# Fitting a nanobody to the helical face of a DUF4304 domain-containing protein

The chemical problem at this site was one of mixed surfaces. The target, a DUF4304 domain-containing protein, presented helices in which leucine, isoleucine and phenylalanine lay close to charged and amide side chains, next to an N-terminal loop. A binder had to cover the greasy parts without stranding polar groups away from water. All structures and binding effects described here were inferred by computation, and none was observed in an experiment.

Target sequence: MAITKQFKDQLIKILFGHSTVPRGLFELNEYFRKKGFINFEEKKEDGLFIAVSTNFQYGSIVAHGKNQEELDKNIKDAILTSFEIPSSYVKEANIIKQGTRQNAYALA

Starting nanobody: QVQLQESGGGLVQAGGSLRLSCAASGSTSGLNLAGWYRQAPGKEREFVAAIAFGIITDYADSVKGRFTISRDNAKNTVYLQMNSLKPEDTAVYYCAVGPVRDFEFDYWGQGTQVTVSS

Predicted starting complex, target first:
Amino acid sequence: MAITKQFKDQLIKILFGHSTVPRGLFELNEYFRKKGFINFEEKKEDGLFIAVSTNFQYGSIVAHGKNQEELDKNIKDAILTSFEIPSSYVKEANIIKQGTRQNAYALA
Amino acid sequence: QVQLQESGGGLVQAGGSLRLSCAASGSTSGLNLAGWYRQAPGKEREFVAAIAFGIITDYADSVKGRFTISRDNAKNTVYLQMNSLKPEDTAVYYCAVGPVRDFEFDYWGQGTQVTVSS
Repeated sequence: MAITKQFKDQLIKILFGHSTVPRGLFELNEYFRKKGFINFEEKKEDGLFIAVSTNFQYGSIVAHGKNQEELDKNIKDAILTSFEIPSSYVKEANIIKQGTRQNAYALA
Repeated sequence: QVQLQESGGGLVQAGGSLRLSCAASGSTSGLNLAGWYRQAPGKEREFVAAIAFGIITDYADSVKGRFTISRDNAKNTVYLQMNSLKPEDTAVYYCAVGPVRDFEFDYWGQGTQVTVSS
């Protein structure tokens, strides 16, 4: 069942208007629908964990952290930033790490 | 496959409140359009509220100011807070989800009964 014409017109106006967060969330979801996941290679340098994306279509996503928990958070933030989404929307984006030993990130 | 389970319905006095929940399970990734519809006996199913990406909302005129749709993406759960309930709100309430890109609801719950007594 289709949404109402009024709501569809509202969504189109917002997605193509000045509101970057709804557009960013839309593009994030379309990216992951088409690509599945973003993979990262990790390395440790000078006591810091560094992750660099290996399969991101629009360039490289780079993040660092002092431990794995901080690195995971910063990877999610860097993905959001690549789609112009502020960190305050991390819950709306719902990015998850696929398993505890995988360096792949997807939408839940 | 996606399964939707509504809960929170029941009998309430006019002027009261209820909160409906809709838990989604299965292959829910990318289903960022959610909504509530209702159907009273002998009537067609009618739109109540919709939400996209957990942030963009729309409401039927008959419920504006009284009902609030929200979504917790981490729990895959859509909510409908219903305040100032009236007897004409009596209906079976259905939740639905789908992808925003199609502007359609692909998956529907079984419904939960809301009865508002005068």

Numbering runs sequentially along each chain, without an antibody scheme. Target residues are always identified as such, and all others belong to the nanobody.

## CDR3 and CDR2 against the target helices

The first mutant was R101->P in CDR3. The arginine lay against target F26, E30 and R33, forming a salt bridge with the glutamate while sitting near the other arginine's positive charge. Against the starting design, the substitution was predicted to leave a poorer binder. No reliable pose emerged, but proline would remove the salt bridge and restrict the backbone, and either might have mattered.

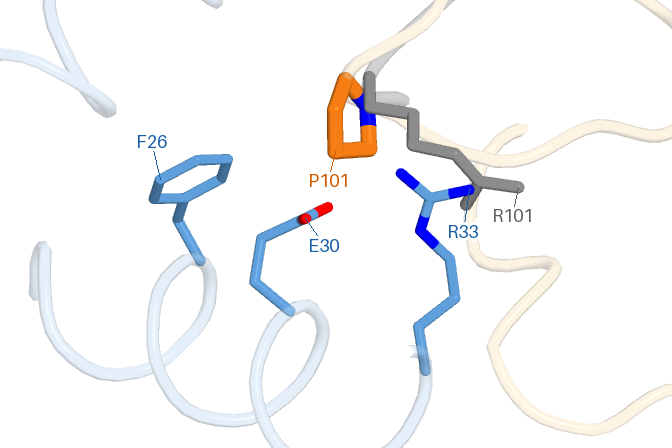
R101->P near target F26, E30 and R33, with the old side chain gray, the new one orange and target residues blue. Dashes in these pictures mark polar contacts in a single prediction; the text counts only contacts that most of the models share.

Next came I55->V/R101->A/E104->D. Besides the arginine, this shortened I55 in CDR2, which touched target P22, Y89 and E92, and E104 in CDR3, which touched target A2. With these in place, the nanobody was expected to bind more loosely. Its placement was uncertain, though trimming three contacting side chains plausibly gave up too much surface.

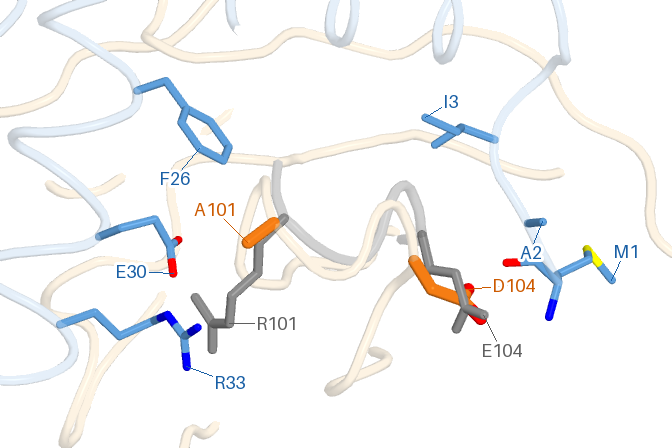
R101->A/E104->D with target M1, A2, I3, F26, E30 and R33.

The binder was then changed by I55->V/R101->S, again trimming the side chain by target Y89 and now offering a hydroxyl where arginine had met target E30. What followed was a predicted impairment, with no dependable pose. Lost packing or the lost salt bridge could have been responsible.

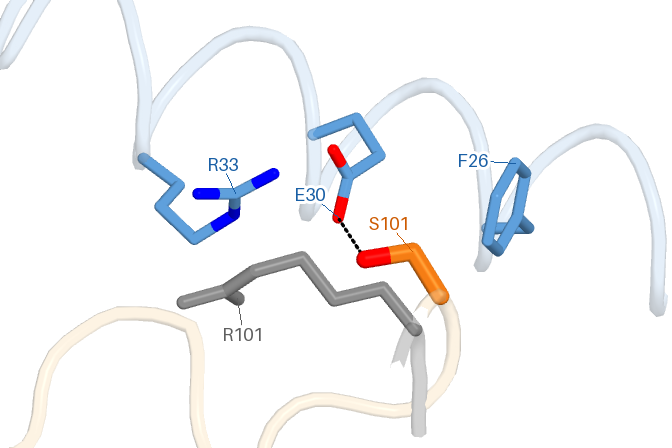
R101->S beside target F26, E30 and R33.

F53->H/I56->V altered two hydrophobic CDR2 residues. F53 rested on target L25, F26 and N29, and I56 on target L11, I14 and P22. Carrying both substitutions, the nanobody was computed to be a weaker binder than the start. The geometry was unresolved, but a more polar ring and a shorter branch would probably cover this greasy surface less well.

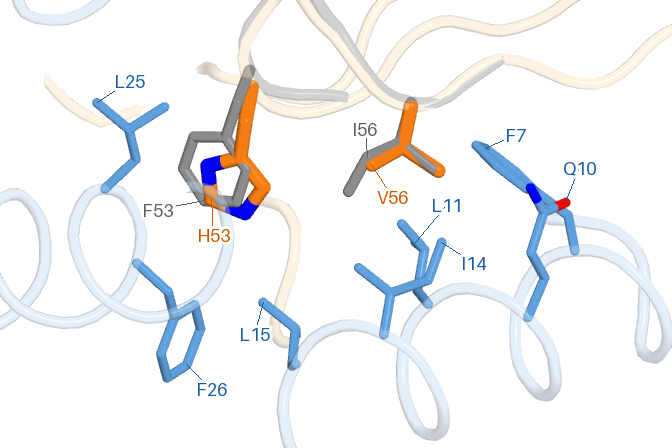
F53->H/I56->V laid onto the earlier pose, near target L11, I14, L25 and F26.

I55->R alone put a long cation where isoleucine had met target P22, Y89 and E92. Relative to the start, it weakened the predicted association and left no clear pose. A nearby glutamate was apparently not enough to make arginine a good replacement for compact hydrocarbon.

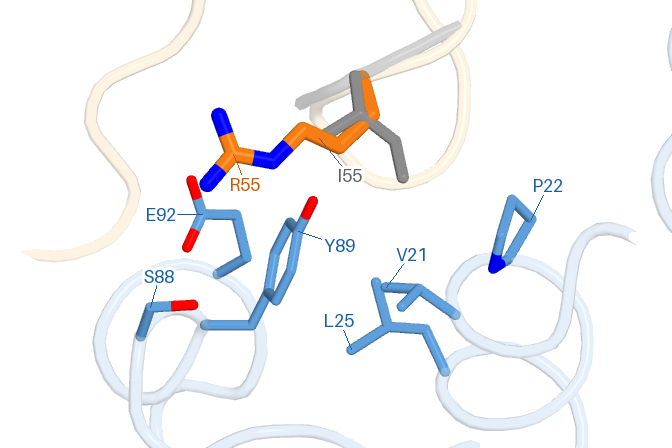
I55->R laid onto the earlier pose, near target P22, L25, Y89 and E92.

D58->I/R101->K replaced the CDR2 aspartate lying on target F7 and kept a positive charge at the position facing target E30. The pair was predicted to make a poorer binder, so the starting sequence remained the best design so far. Without a trustworthy pose, contacts could not explain the loss.

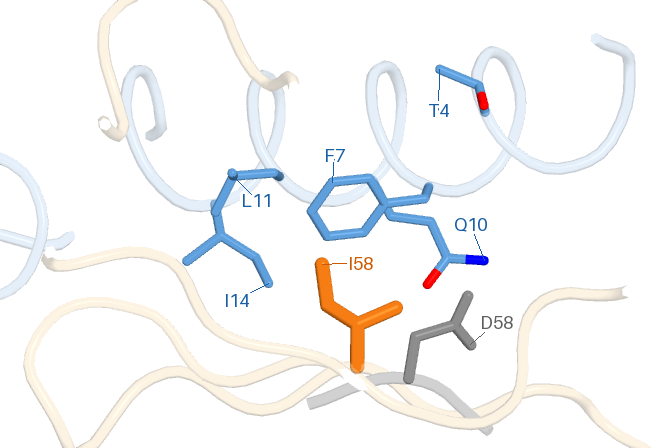
D58->I with target T4, F7, Q10, L11 and I14.

P99->Y/R101->A/E104->L lay wholly within CDR3. P99 had no steady partner, R101 bridged to target E30 beside target R33, and E104 touched target A2. Once these were adopted, the nanobody was predicted to bind more tightly, and all three were carried forward. Y99 lay against target R33, A101 still touched target F26 and E30, and L104 only grazed the target's N-terminus. Elsewhere, D58 gained a hydrogen bond to target Q6 and N73 one to the backbone of target K91, while A52 and I55 eased off target L11 and P22, respectively.

Aromatic rings pair well with arginine, so giving target R33 a tyrosine while removing a like charge may have outweighed the lost salt bridge. No single substitution could take the credit, and R101->A had already appeared in a losing combination.

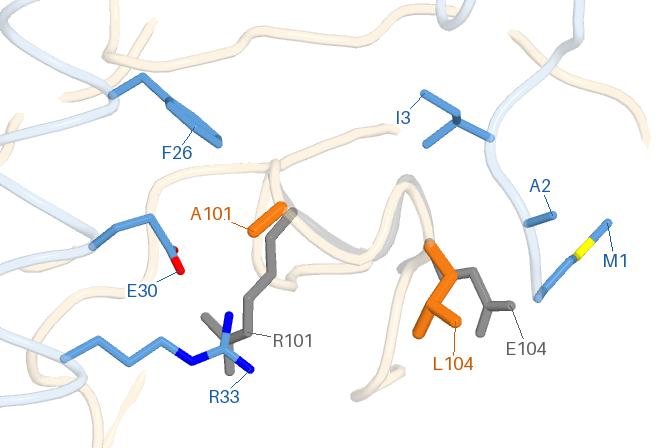
R101->A/E104->L with target M1, A2, I3, F26, E30 and R33.

## CDR1 and the neighboring loops

S29->T/G30->D/L33->F changed CDR1. S29 hydrogen-bonded to the backbone of target L107, G30 lay lightly against target N29, L107 and A108, and L33 touched target I3. The computed consequence was a large impairment, with no credible pose. All three replacements were bigger, so crowding was a reasonable suspect, as was the loss of glycine's backbone freedom.

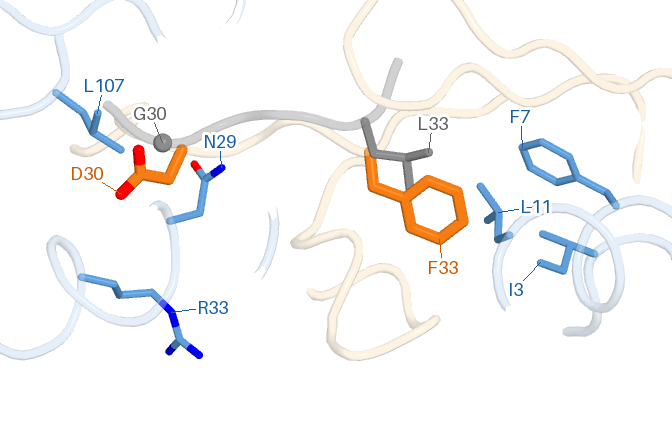
G30->D/L33->F near target I3, F7, N29 and L107.

I56->S/Y99->D/V100->I changed the residues covering target L11, I14 and P22 (I56), target R33 (Y99) and target F26 (V100). This mutant was expected to be a much weaker binder than the best design so far, and it could not be placed reliably. Serine would leave hydrophobic surface uncovered, and any attraction between aspartate and target R33 apparently failed to rescue the combination.

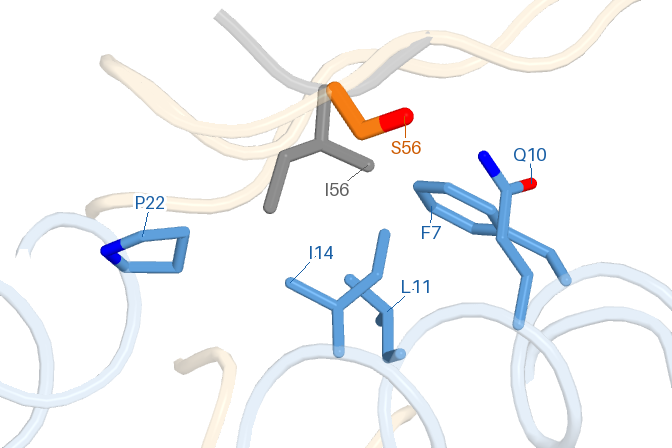
I56->S laid onto the earlier pose, near target L11, I14 and P22.

I51->M exchanged a CDR2 residue that only brushed target F7. Relative to the best design so far, it strengthened the modelled association and was kept. Methionine touched that ring just as lightly, while framework R71 gained a hydrogen bond to the backbone of target E92. The direct contacts did not explain the gain, which may have come from a small adjustment of the loop.

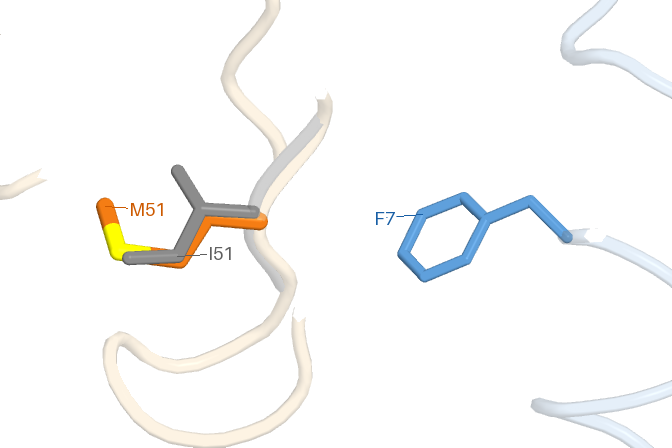
I51->M beside target F7.

N32->T/F53->Y involved two neighbors of target N29. N32 in CDR1 hydrogen-bonded to it, and F53 lay across it and target L25 and F26. The pair was predicted to give a better binder and became the best design so far. T32 made only glancing contact, whereas Y53 kept the ring's partners and also reached target L15. That added reach may have paid for several losses: the R71 hydrogen bond, a backbone bond from G30 to target A108, and the contact of V100 with target F26.

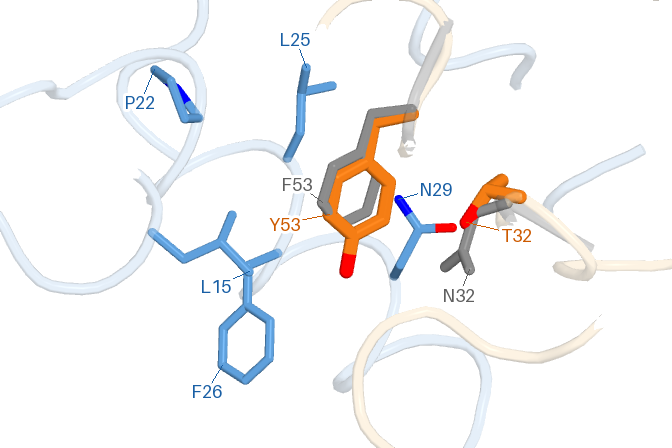
N32->T/F53->Y with target L15, P22, L25, F26 and N29.

## The aromatic contacts and the target's N-terminal region

Y53->F/T57->I/D58->Y lay entirely in CDR2. Y53 touched target L15, L25, F26 and N29, the T57 backbone hydrogen-bonded to target Q10, and D58 bonded to target Q6 while resting on target F7. With this set adopted, the nanobody was modelled as binding more loosely. F53 no longer reached target L15, I57 merely skimmed target Q10, and Y58 lay on target Q6 and F7 without the hydrogen bond. A new bond from T32 to target N29 apparently did not make up the difference.

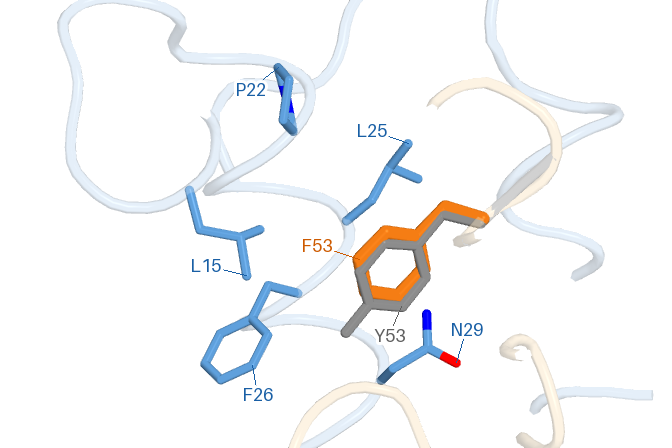
Y53->F with target L15, P22, L25, F26 and N29.

The binder was next changed by S29->M/Y99->Q/F103->P. S29 bonded to the backbone of target L107 and Y99 leaned on target R33. F103 in CDR3 sat among target I3, K8, L11 and I12 and made a backbone-to-backbone hydrogen bond with target I3. A severe impairment was predicted, with no settled pose. Proline has neither an aromatic ring nor a backbone NH, making it a natural suspect, although the other substitutions could have contributed.

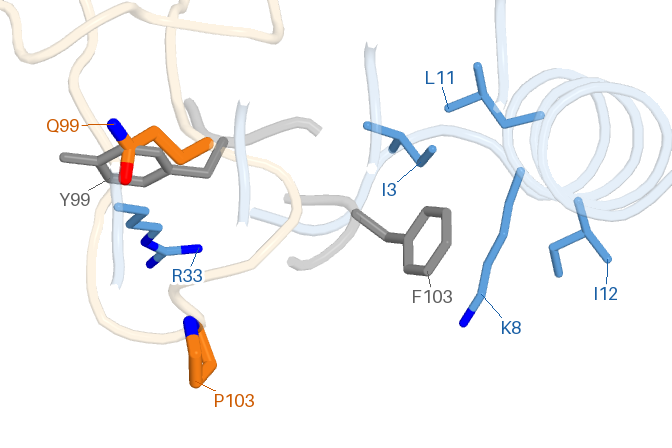
Y99->Q/F103->P laid onto the earlier pose, near target I3, K8, L11, I12 and R33.

Y53->F alone removed just the hydroxyl from the ring that reached target L15. Carrying it, the nanobody was predicted to be a weaker binder than the best design so far. Phenylalanine kept target L25, F26 and N29 but lost target L15. This isolated the preference for tyrosine, which probably reflected a fuller fit, since no hydrogen bond from its hydroxyl to the target was identified.

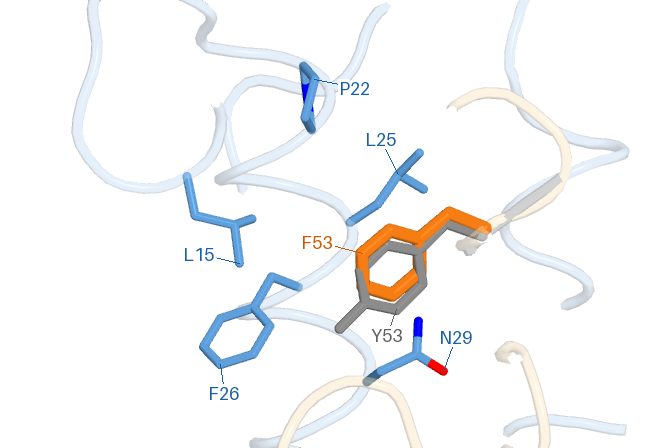
Y53->F beside target L15, L25, F26 and N29.

Y53->F/D58->Y paired that reversion with replacement of the aspartate bonded to target Q6. It weakened the computed association. The contact with target L15 and the bond to target Q6 both disappeared, I55 came off target Y89, and L33 picked up target F7. The reversion could have accounted for the loss by itself.

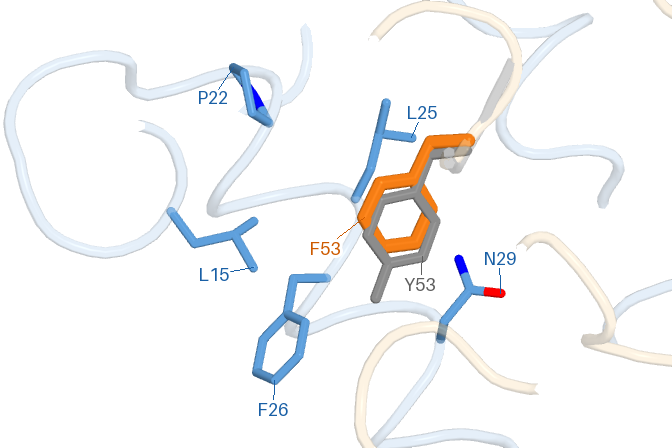
Y53->F among target L15, P22, L25, F26 and N29.

D58->Y was then made singly, at the position touching target Q6 and F7. Against the best design so far, it was predicted to leave binding about unchanged, and it was not kept. Tyrosine gave up the hydrogen bond but extended its packing to target Q10, while L33 shifted from target I3 to target F7. Extra surface seemed to be a roughly even trade for the polar contact.

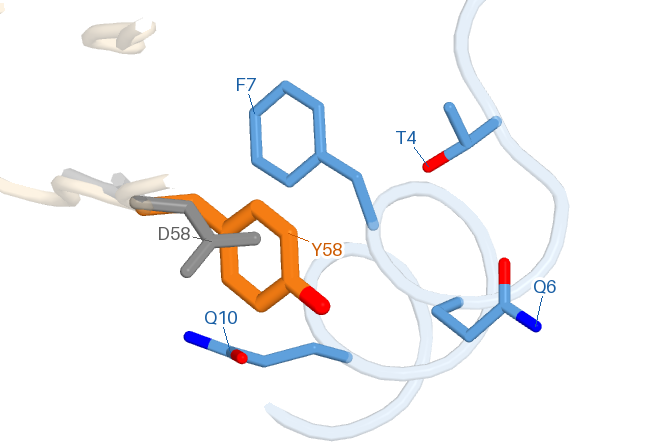
D58->Y with target T4, Q6, F7 and Q10.

A52->R replaced a CDR2 methyl group in light contact with target F7 and L11. With arginine there, the nanobody was expected to bind far more loosely, and no convincing pose was found. Light contact need not mean spare room: a long, charged side chain probably could neither fit nor stay hydrated beside those hydrophobic residues.

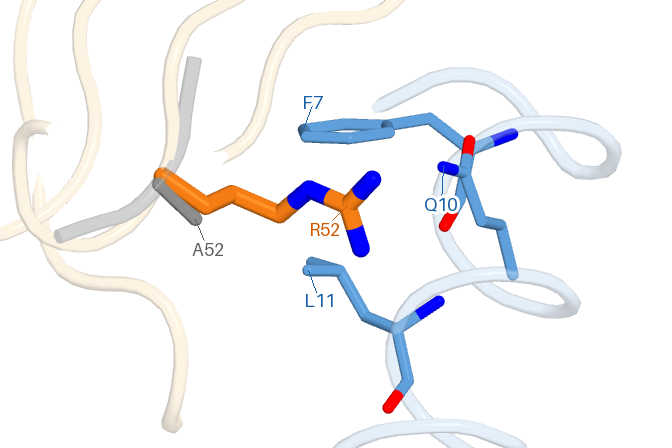
A52->R laid onto the earlier pose, near target F7, Q10 and L11.

Y53->F/I56->L/Y99->P restored the original residues facing target F26 and R33, and moved the branch point of the side chain on target L11 and I14. What followed was a large predicted impairment, without a reliable structure. The drop exceeded that for Y53->F alone, suggesting that the shape of I56, the ring of Y99, or both also mattered.

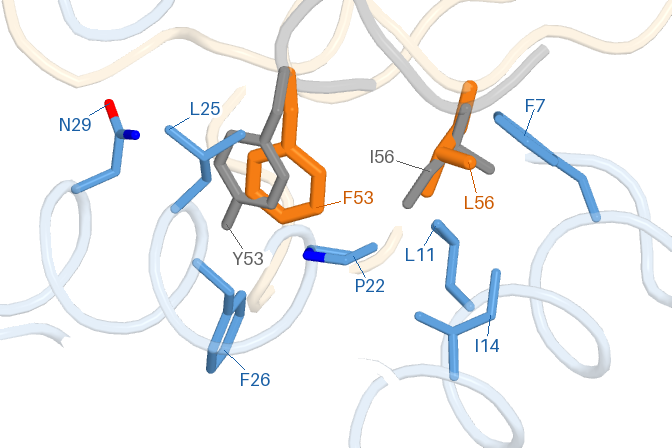
Y53->F/I56->L near target L11, I14, L25, F26 and N29.

Y53->Q/T57->I/F105->M changed the ring on target L25 and F26, the residue whose backbone bonded to target Q10, and a CDR3 phenylalanine that covered target I3 and paired backbones with target M1. Carrying these, the nanobody was computed to be a much weaker binder. Its pose was uncertain, but replacing two flat rings with flexible chains plausibly cost packing in separate parts of the interface.

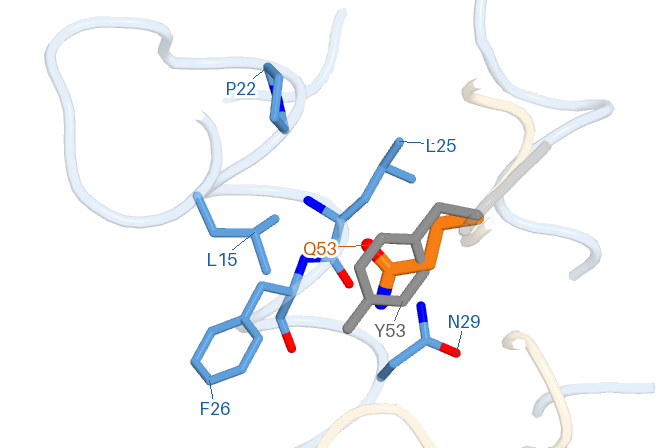
Y53->Q laid onto the earlier pose, near target L15, L25, F26 and N29.

## The interface as a whole

The best design overall carried N32->T/I51->M/F53->Y/P99->Y/R101->A/E104->L. It was predicted to bind far better than the start, and its interface was modelled with confidence.

Final nanobody: QVQLQESGGGLVQAGGSLRLSCAASGSTSGLTLAGWYRQAPGKEREFVAAMAYGIITDYADSVKGRFTISRDNAKNTVYLQMNSLKPEDTAVYYCAVGYVADFLFDYWGQGTQVTVSS

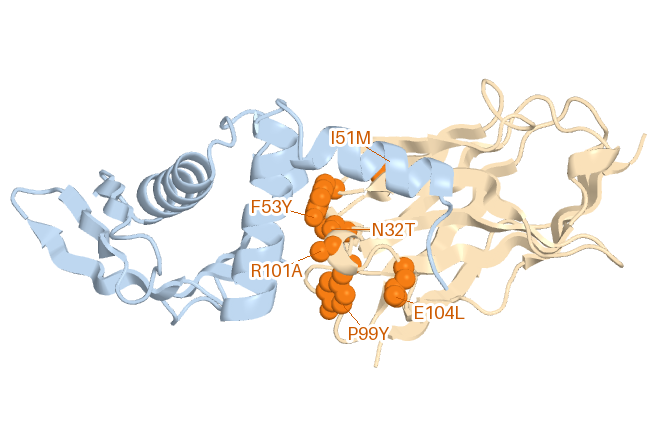
The final complex, with the target pale blue, the binder pale orange and side chains that differ from the start as orange spheres.

The predictions favored aromatic and branched hydrophobic side chains over the target's helices: Y53 on target L15, L25 and F26, I55 by target P22 and Y89, and I56 on target L11 and I14. The target's N-terminal segment was held by the rings and backbone hydrogen bonds of F103 and F105, supported by framework Y37, F47 and W108. Near target E30 and R33, the favored arrangement was Y99 with a small, neutral A101, introduced together with L104, while D102 formed a salt bridge with target R33.

Single substitutions supported tyrosine over phenylalanine at 53 and methionine over isoleucine at 51, and position 58 accepted aspartate or tyrosine about equally. They also argued against arginine at 55 and especially at 52. On the less direct evidence of combined substitutions, the predictions favored avoiding added bulk at 29, 30 and 33, leaving isoleucine at 56, and keeping the rings at 99, 103 and 105.